The target was the lichenan-specific phosphotransferase enzyme IIA component from Clostridium, or possibly one domain of it. Its binding site lay on a helical surface of mixed polar, charged and hydrophobic side chains, and the binder was an antibody Fv. All structures and outcomes described here were predicted by computation, and none was measured in an experiment.

Target sequence: MEETVLNLIMHTGEARMYAAEAISSAKSNDYIKAKKLIQKANEELGYAHNSQSSIIQGEKEKENNEISLLLMHGEDHLMTVMLFIDIAREIVEVYEKFSNI

Starting Fv: VH: EVQLLESGGGVVQPGGSLRLSCAASGFTFSKVTMNWVRQAPGRGLEWVSAIQYKYGATYYADSVKGRFTISRDNSKNTLYLQMNSLRAEDTAVYYCAKARETDSPFPWQAAIDYWGQGTLVTVSS VL: DIVMTQSPLSLPVTPGEPASISCRSSQSLLHLDGKTYLDWYLQKPGQSPQLLIYLASDRASGVPDRFSGSGSGTDFTLKISRVEAEDVGVYYCMQTVHVPKTFGQGTRLEIK

Folding the sequences together gives this model.
Amino acid sequence: MEETVLNLIMHTGEARMYAAEAISSAKSNDYIKAKKLIQKANEELGYAHNSQSSIIQGEKEKENNEISLLLMHGEDHLMTVMLFIDIAREIVEVYEKFSNI
Amino acid sequence: EVQLLESGGGVVQPGGSLRLSCAASGFTFSKVTMNWVRQAPGRGLEWVSAIQYKYGATYYADSVKGRFTISRDNSKNTLYLQMNSLRAEDTAVYYCAKARETDSPFPWQAAIDYWGQGTLVTVSS
Amino acid sequence: DIVMTQSPLSLPVTPGEPASISCRSSQSLLHLDGKTYLDWYLQKPGQSPQLLIYLASDRASGVPDRFSGSGSGTDFTLKISRVEAEDVGVYYCMQTVHVPKTFGQGTRLEIK
Repeated sequence: MEETVLNLIMHTGEARMYAAEAISSAKSNDYIKAKKLIQKANEELGYAHNSQSSIIQGEKEKENNEISLLLMHGEDHLMTVMLFIDIAREIVEVYEKFSNI
Repeated sequence: EVQLLESGGGVVQPGGSLRLSCAASGFTFSKVTMNWVRQAPGRGLEWVSAIQYKYGATYYADSVKGRFTISRDNSKNTLYLQMNSLRAEDTAVYYCAKARETDSPFPWQAAIDYWGQGTLVTVSS
Repeated sequence: DIVMTQSPLSLPVTPGEPASISCRSSQSLLHLDGKTYLDWYLQKPGQSPQLLIYLASDRASGVPDRFSGSGSGTDFTLKISRVEAEDVGVYYCMQTVHVPKTFGQGTRLEIK
């Protein structure tokens, strides 16, 4: 359980970091790198999802209310980072379009 | 009518490389996750790789990580699989496989609804 | 990796009789969205696989209603209410809840 929660936090954190770096790369006119970083961010979300599914299975088997709070927190992290990646992608597109003016 | 046409299979020595292509038509290629699935002669199905339509995230089976690279070109409606450092155990029919279109925030999970005819890859001395 | 285990591995049937194939997963296939990501495929002799059932119980387009899927959690069943000669082939279950996606080992259905 503790290792699974740590993996969830790690993967969502890495996804967020890649998305932030993508914005920075777009600010520096490196749009190829920016798009690659968005791809990496989304890949980390897939692995974060594996960790959350394992927590859900553990909760059903143990029926532990403490694990219910962890599931809510993990879901909030996933949804927040998913939104951030979507916004970062739009920001990268905006910088790229301005570079063509 | 959905069509998936694989090409690029053949015979190659161990350690060699091949690039598979899959030409797609009859659906909006840019909105679906694409997969490669393989089947060794006389054996069951093994998922190899997927590339999501959203942001191009890629995933691999452990048996091919670091050796295979999945990619797509939405302007040509084409899926690719670059296979390097090939081994005898990579000998299989390789299927191009299309996932269902979905609005899920996790498009990874959509079922495969169409399969190509497959292309044979043989890795032998 | 989620291990998918099918039984039986070989299933001889008399035409017109029902058939049942079991699939068990090493972990729950229930996703937080409330859906169960278990799919069934049929590979007829000499053909590519085709989708029969997705989301544990939803029939794919064009699949006859004699095919039905059921189950939840880790235990799943594909039923054929009345087997026909065209149903011969290898049936696979697959999970898509985790990376990597994984198939069961297959169940060969044959007419005796």

Residues are numbered sequentially along each chain, not by an antibody numbering scheme. H: and L: mark the heavy and light chains, and residues without a prefix belong to the target. Each variant was built from and compared with the reference, the best design up to that point, which was initially the starting Fv.

## Variant 1: H:Gln52

H:Gln52→Ala, in CDR-H2, was predicted to weaken binding and was set aside. The glutamine had only grazed Asn42, yet the alanine variant could not be placed on the target with confidence. So slight a contact did not explain the loss, though the side chain may have helped to shape its loop.

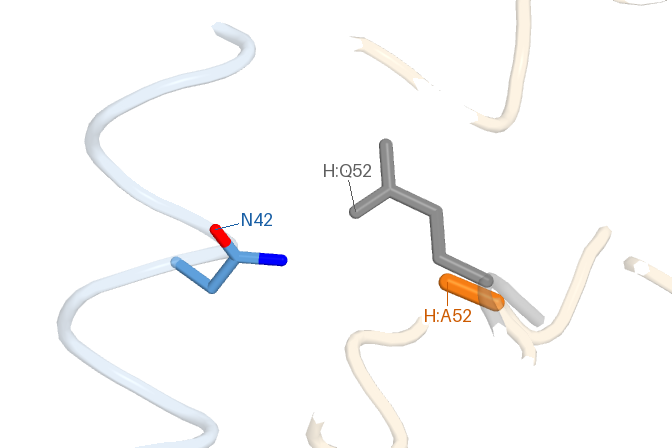
H:Gln52→Ala near Asn42, with the old side chain in gray, the new one in orange and the target's residues in blue. The close-ups each come from a single predicted structure, whose polar contacts are dashed; the description keeps to bonds found in a majority of the models.

## Variant 2: H:Pro105

The CDR-H3 replacement H:Pro105→Leu underperformed in silico and was dropped. The proline had rested against Met82, and no reliable binding pose emerged with leucine. Both residues are nonpolar, so proline's compact ring or its restraint of the backbone may have been what mattered.

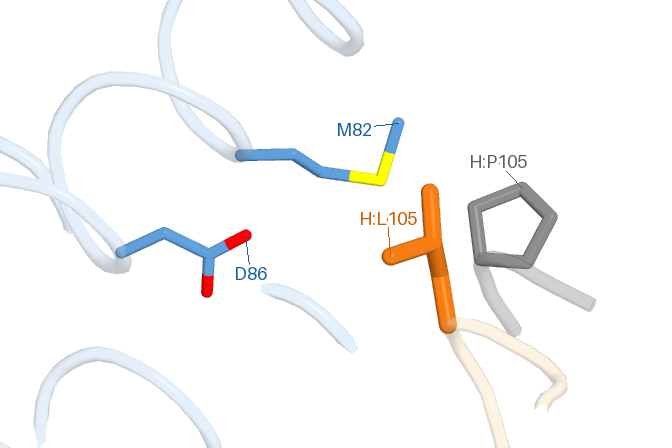
H:Pro105→Leu, shown with Met82 and Asp86.

## Variant 3: H:Tyr59 and L:Leu30

With H:Tyr59→Arg/L:Leu30→Tyr, the modelled interaction got weaker, and the starting Fv remained the reference. In CDR-H2, H:Tyr59 had lain across Glu43, Gly46 and Tyr47 and hydrogen-bonded to the backbone of Asn42 and Glu43. In CDR-L1, L:Leu30 had merely brushed Lys60. The variant's pose was uncertain. Losing the well-seated ring was the likelier cause, but the two replacements could not be separated.

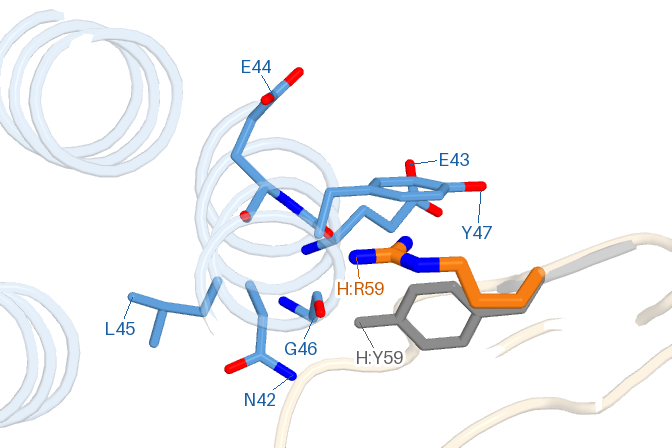
H:Tyr59→Arg beside the stretch from Asn42 to Tyr47, with the variant laid onto the earlier design's pose.

## Variant 4: L:Pro100

L:Pro100→Gln, in CDR-L3, was predicted to improve binding greatly, and this variant became the reference. The proline had made no lasting contact, whereas the glutamine hydrogen-bonded to Asn50, a natural pairing since each amide can both donate and accept. Nearby, L:His98 exchanged its packing against Ser53 for a hydrogen bond, and H:Trp108 settled against Gly46 and His49. The gain therefore probably combined a new polar contact with a better fit of the surrounding loops.

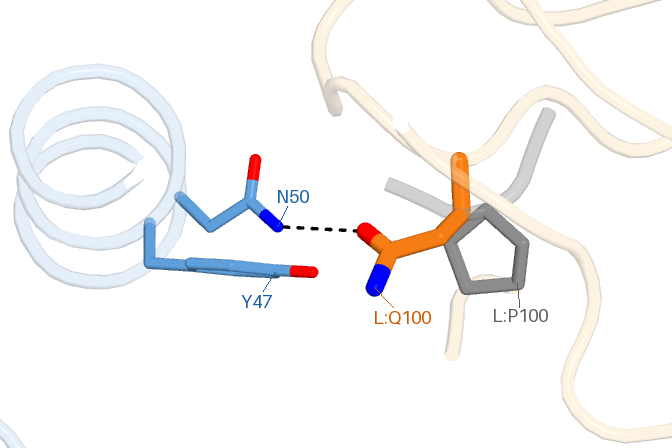
L:Pro100→Gln, shown with Tyr47 and Asn50.

## Variant 5: H:Tyr55 and H:Phe106

H:Tyr55→His/H:Phe106→Gln was predicted to impair binding and was not kept. In CDR-H2, the histidine preserved the tyrosine's contacts with Ile38, Asn42, Ile85 and Arg89 and its hydrogen bond to Asp86, while adding one to Arg89. In CDR-H3, the glutamine stayed against His49 and hydrogen-bonded to it, but gave up the phenylalanine's contact with Met82. The backbone bond from H:Gly56 to Gln39 also disappeared. The added polar contacts apparently did not compensate for these losses.

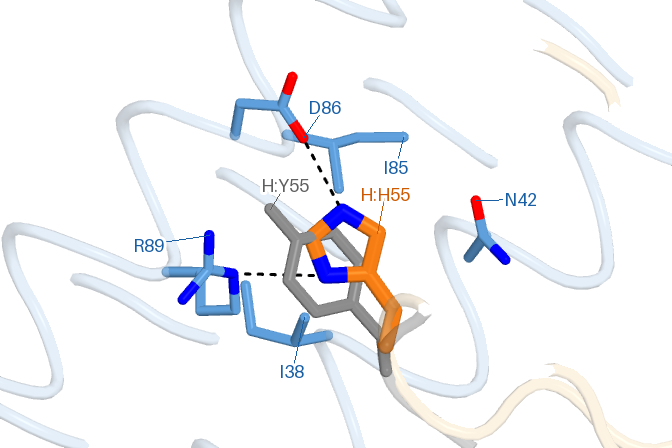
H:Tyr55→His among Ile38, Asn42, Ile85, Asp86 and Arg89.

## Variant 6: H:Thr58

H:Thr58→Tyr, in CDR-H2, was predicted to be severely damaging and was discarded. The threonine had hydrogen-bonded to Glu43 through both its backbone and its hydroxyl. The tyrosine lost these bonds and instead lay against Gln39, hydrogen-bonding to it. H:Lys54 also lost its salt bridge with Asp86, and H:Tyr55 left Ile38 and Asn42, suggesting that the bulky ring had displaced the loop.

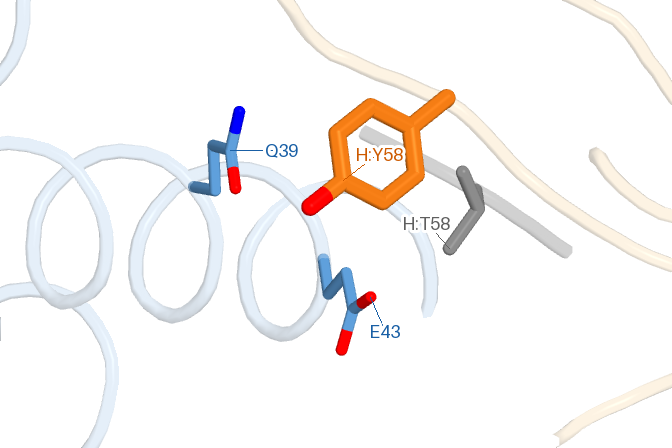
H:Thr58→Tyr, shown with Gln39 and Glu43.

## Variant 7: L:His31 and L:Val97

L:His31→Tyr/L:Val97→Leu outperformed the reference in silico and took its place. The CDR-L1 histidine had touched and hydrogen-bonded to His49. The longer tyrosine spread over His49, Gln52, Ser53 and Glu75, with a hydrogen bond to Glu75, while H:Gln109 became a bonding partner for His49. In CDR-L3, the leucine sat against Ser53, where valine had only skimmed His49, Asn50 and Ser53. Both side chains seemed to fill the interface more fully, although neither was tested alone.

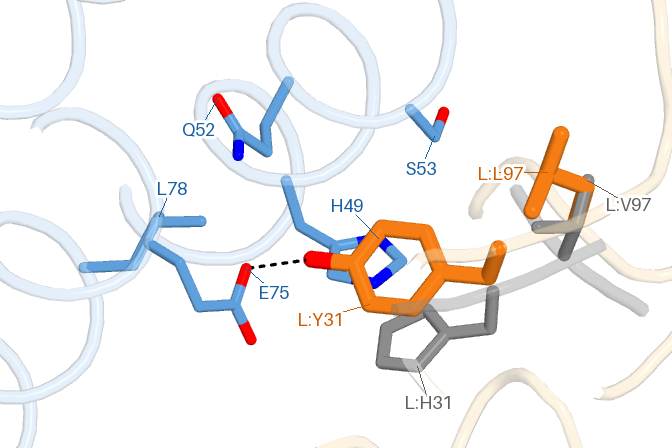
L:His31→Tyr/L:Val97→Leu, shown with His49, Gln52, Ser53, Glu75 and Leu78.

## Variant 8: H:Thr58 and H:Trp108

The modelled interaction got much weaker with H:Thr58→Tyr/H:Trp108→Gly, so the reference stood. The tyrosine again abandoned Glu43 for Gln39. In CDR-H3, glycine removed the tryptophan's packing against Gly46 and His49 and its hydrogen bond to His49. Since the tyrosine alone had already produced a large predicted loss, this result said little about H:Trp108.

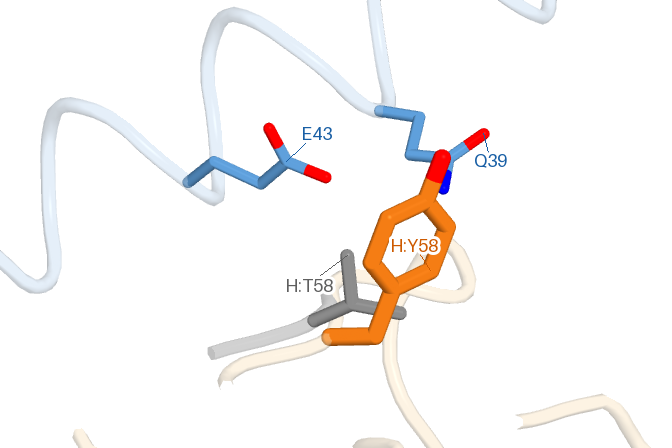
H:Thr58→Tyr, drawn with Gln39 and Glu43.

## Variant 9: H:Thr58

H:Thr58→Ala was predicted to be tolerated, with no real change, and the reference kept its threonine. Alanine lacked the side-chain hydrogen bond to Glu43 but retained the one made by the backbone. The hydroxyl thus appeared dispensable, perhaps because water can bond to a glutamate about as well.

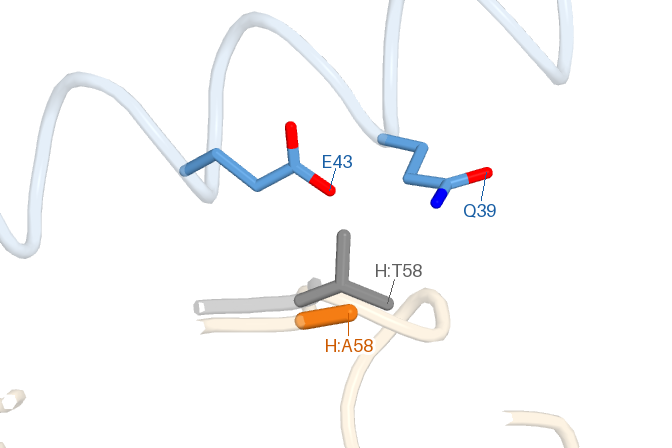
H:Thr58→Ala beside Gln39 and Glu43.

## Variant 10: H:Thr58

H:Thr58→Trp underperformed by a wide margin in silico and was rejected. The indole hardly engaged Gln39 or Glu43, and the position no longer hydrogen-bonded to Glu43. The backbone bonds from H:Lys54 to Asn42 and from H:Gly56 to Gln39 were lost too, as was the contact of H:Ala57 with Glu43. New bonds from H:Lys65 to Tyr47 and L:Ser28 to Gln57 did not compensate. As with tyrosine, a large ring seemed to pry CDR-H2 from the helix.

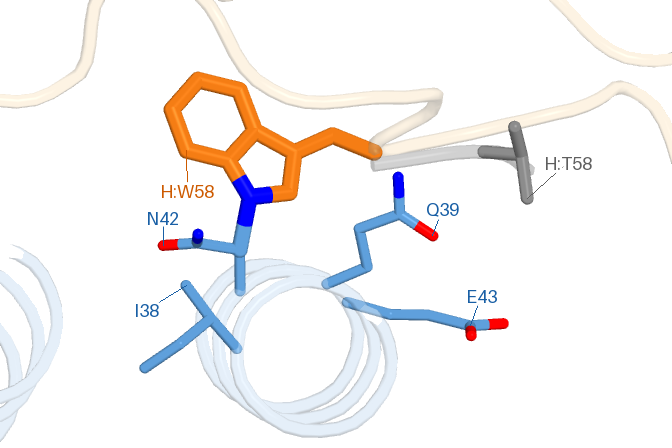
H:Thr58→Trp, shown with Ile38, Gln39, Asn42 and Glu43.

## Variant 11: H:Thr58 and H:Phe106

H:Thr58→Ile/H:Phe106→Arg left predicted binding essentially unchanged and was not carried forward. Isoleucine leaned on Gln39 and, like alanine, kept the backbone bond to Glu43. Arginine traded the phenylalanine's contacts with His49 and Met79 for a salt bridge with Glu75. Meanwhile, H:Lys54 lost its links to Asn42 and Asp86, and H:Tyr55 formed backbone bonds to Gln39 and Asn42. Gains and losses may have cancelled, so neither replacement was shown to be neutral by itself.

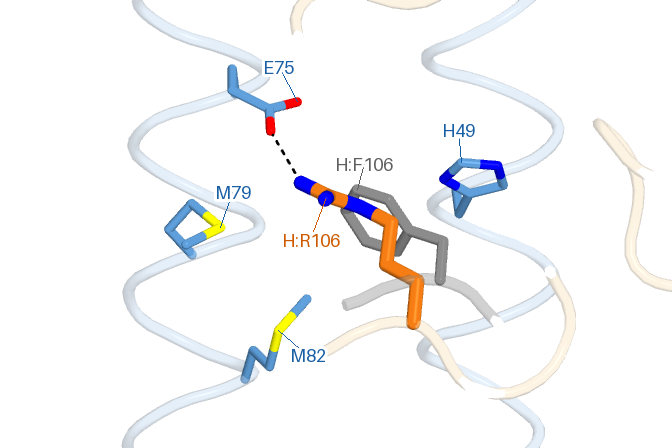
H:Phe106→Arg among His49, Glu75, Met79 and Met82.

## Variant 12: H:Tyr55 and L:Gln27

H:Tyr55→Val/L:Gln27→Phe was predicted to weaken binding sharply and was dropped. Valine still met Ile38 and Asn42, but lacked the tyrosine's reach to Ile85 and Arg89 and its hydrogen bond to Asp86. Neighboring H:Lys54 lost its hold on Asn42 and Asp86. In CDR-L1, phenylalanine rested against Gln57 in place of the glutamine's hydrogen bond to Ser54. Either replacement could have contributed, though more contacts were lost around the valine.

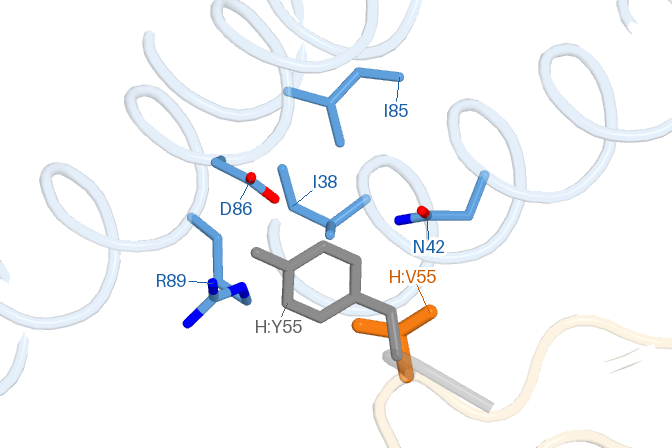
H:Tyr55→Val, shown with Ile38, Asn42, Ile85, Asp86 and Arg89.

## Variant 13: L:Leu97 and L:Val99

The CDR-L3 pair L:Leu97→Trp/L:Val99→Trp was predicted to be highly damaging, leaving the reference unchanged. L:Trp97 extended beyond the leucine's Ser53 contact to His49, Gln52 and Ile56. L:Trp99 covered Gly46, Tyr47 and Asn50, bonding to the Gly46 backbone but losing the valine's backbone bond to Asn50. In the heavy chain, H:Tyr59 left Tyr47, H:Trp108 lost its bond to His49, and H:Lys54 lost its bond to Asn42. The indoles probably won their extra contacts by crowding out their neighbors.

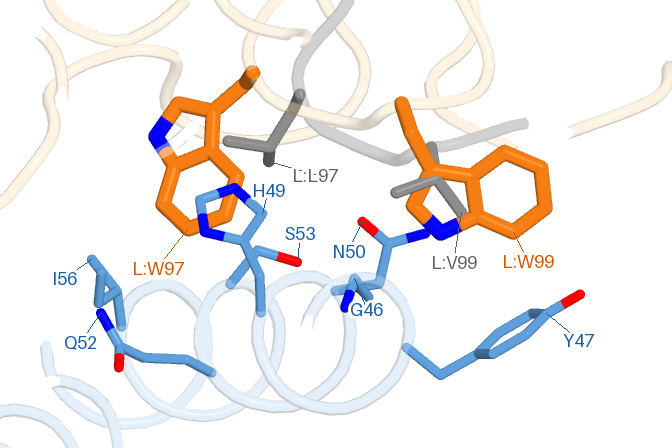
L:Leu97→Trp/L:Val99→Trp, shown with Gly46, Tyr47, His49, Asn50, Gln52, Ser53 and Ile56.

## Variant 14: H:Tyr59 and L:Leu32

For H:Tyr59→Ala/L:Leu32→Arg, the modelled interaction was far weaker, and neither replacement was kept. Alanine retained none of the tyrosine's contacts with Asn42, Glu43 and Tyr47, and other CDR-H2 contacts fell away with them. In CDR-L1, arginine turned the leucine's contact with Glu75 into a salt bridge, but brought its positive charge close to Lys60. The missing ring and the charge repulsion were both plausible causes.

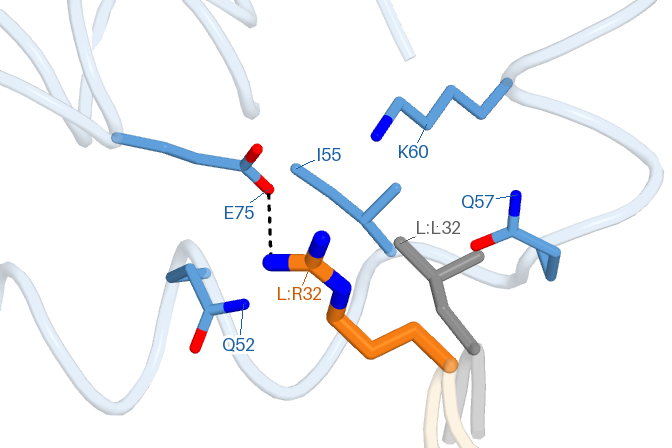
L:Leu32→Arg with Gln52, Ile55, Gln57, Lys60 and Glu75, the old binder being laid onto the new pose.

## Variant 15: H:Tyr59 and H:Trp108

H:Tyr59→Phe/H:Trp108→Asn was predicted to strengthen binding and became the reference. Phenylalanine gave up the tyrosine's hydrogen bonds to the target backbone but lay across Glu43, Gly46 and Tyr47. Together with the arginine and alanine variants, this suggested that the ring mattered more than the hydroxyl. Asparagine only brushed His49, where tryptophan had hydrogen-bonded and also touched Gly46. The contacts did not clearly explain the gain, and neither replacement could be credited alone.

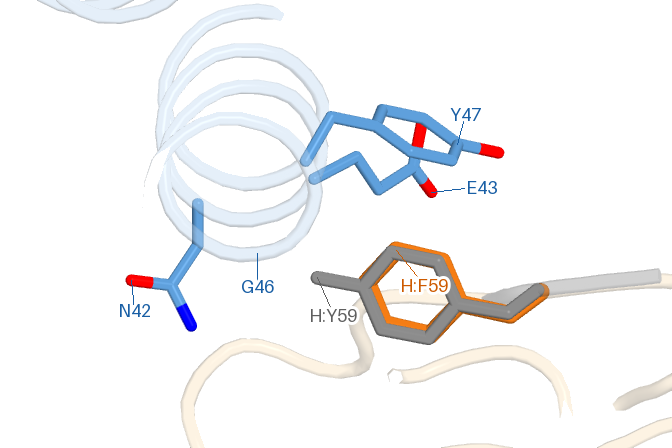
H:Tyr59→Phe, shown with Asn42, Glu43, Gly46 and Tyr47.

## The resulting design

Variant 15 was the best design overall, carrying H:Tyr59→Phe/H:Trp108→Asn/L:His31→Tyr/L:Val97→Leu/L:Pro100→Gln. It far outperformed the starting Fv in silico, and its interface was predicted with confidence.

Final Fv: VH: EVQLLESGGGVVQPGGSLRLSCAASGFTFSKVTMNWVRQAPGRGLEWVSAIQYKYGATFYADSVKGRFTISRDNSKNTLYLQMNSLRAEDTAVYYCAKARETDSPFPNQAAIDYWGQGTLVTVSS VL: DIVMTQSPLSLPVTPGEPASISCRSSQSLLYLDGKTYLDWYLQKPGQSPQLLIYLASDRASGVPDRFSGSGSGTDFTLKISRVEAEDVGVYYCMQTLHVQKTFGQGTRLEIK

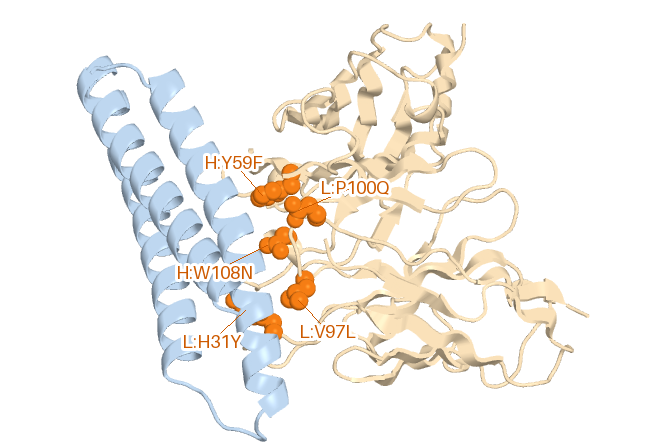
The final complex, with the target in pale blue, the binder in pale orange and the side chains that differ from the start as orange spheres.

The predictions favored a CDR-H2 seated closely against the helix bearing Gln39, Asn42 and Glu43. That meant glutamine at H:52, lysine at H:54 paired with Asp86, tyrosine at H:55 spanning Ile38 to Arg89, and an aromatic ring at H:59 over Gly46 and Tyr47. H:58 needed a side chain modest enough to preserve its backbone bond to Glu43. In CDR-H3, proline at H:105 and phenylalanine at H:106 covered the nonpolar surface around Met82, while H:108 did not need to be large.

In the light chain, the clearest predicted preference was for glutamine at L:100, bonded to Asn50. Tyrosine at L:31 reaching Glu75, together with leucine at L:97 against Ser53, was also favored.

The predictions argued most directly against large aromatics at H:58. On the less certain evidence of paired replacements, they also disfavored shortening H:55, removing the ring at H:59, placing tryptophans at both L:97 and L:99, and putting a positive charge at L:32 near Lys60.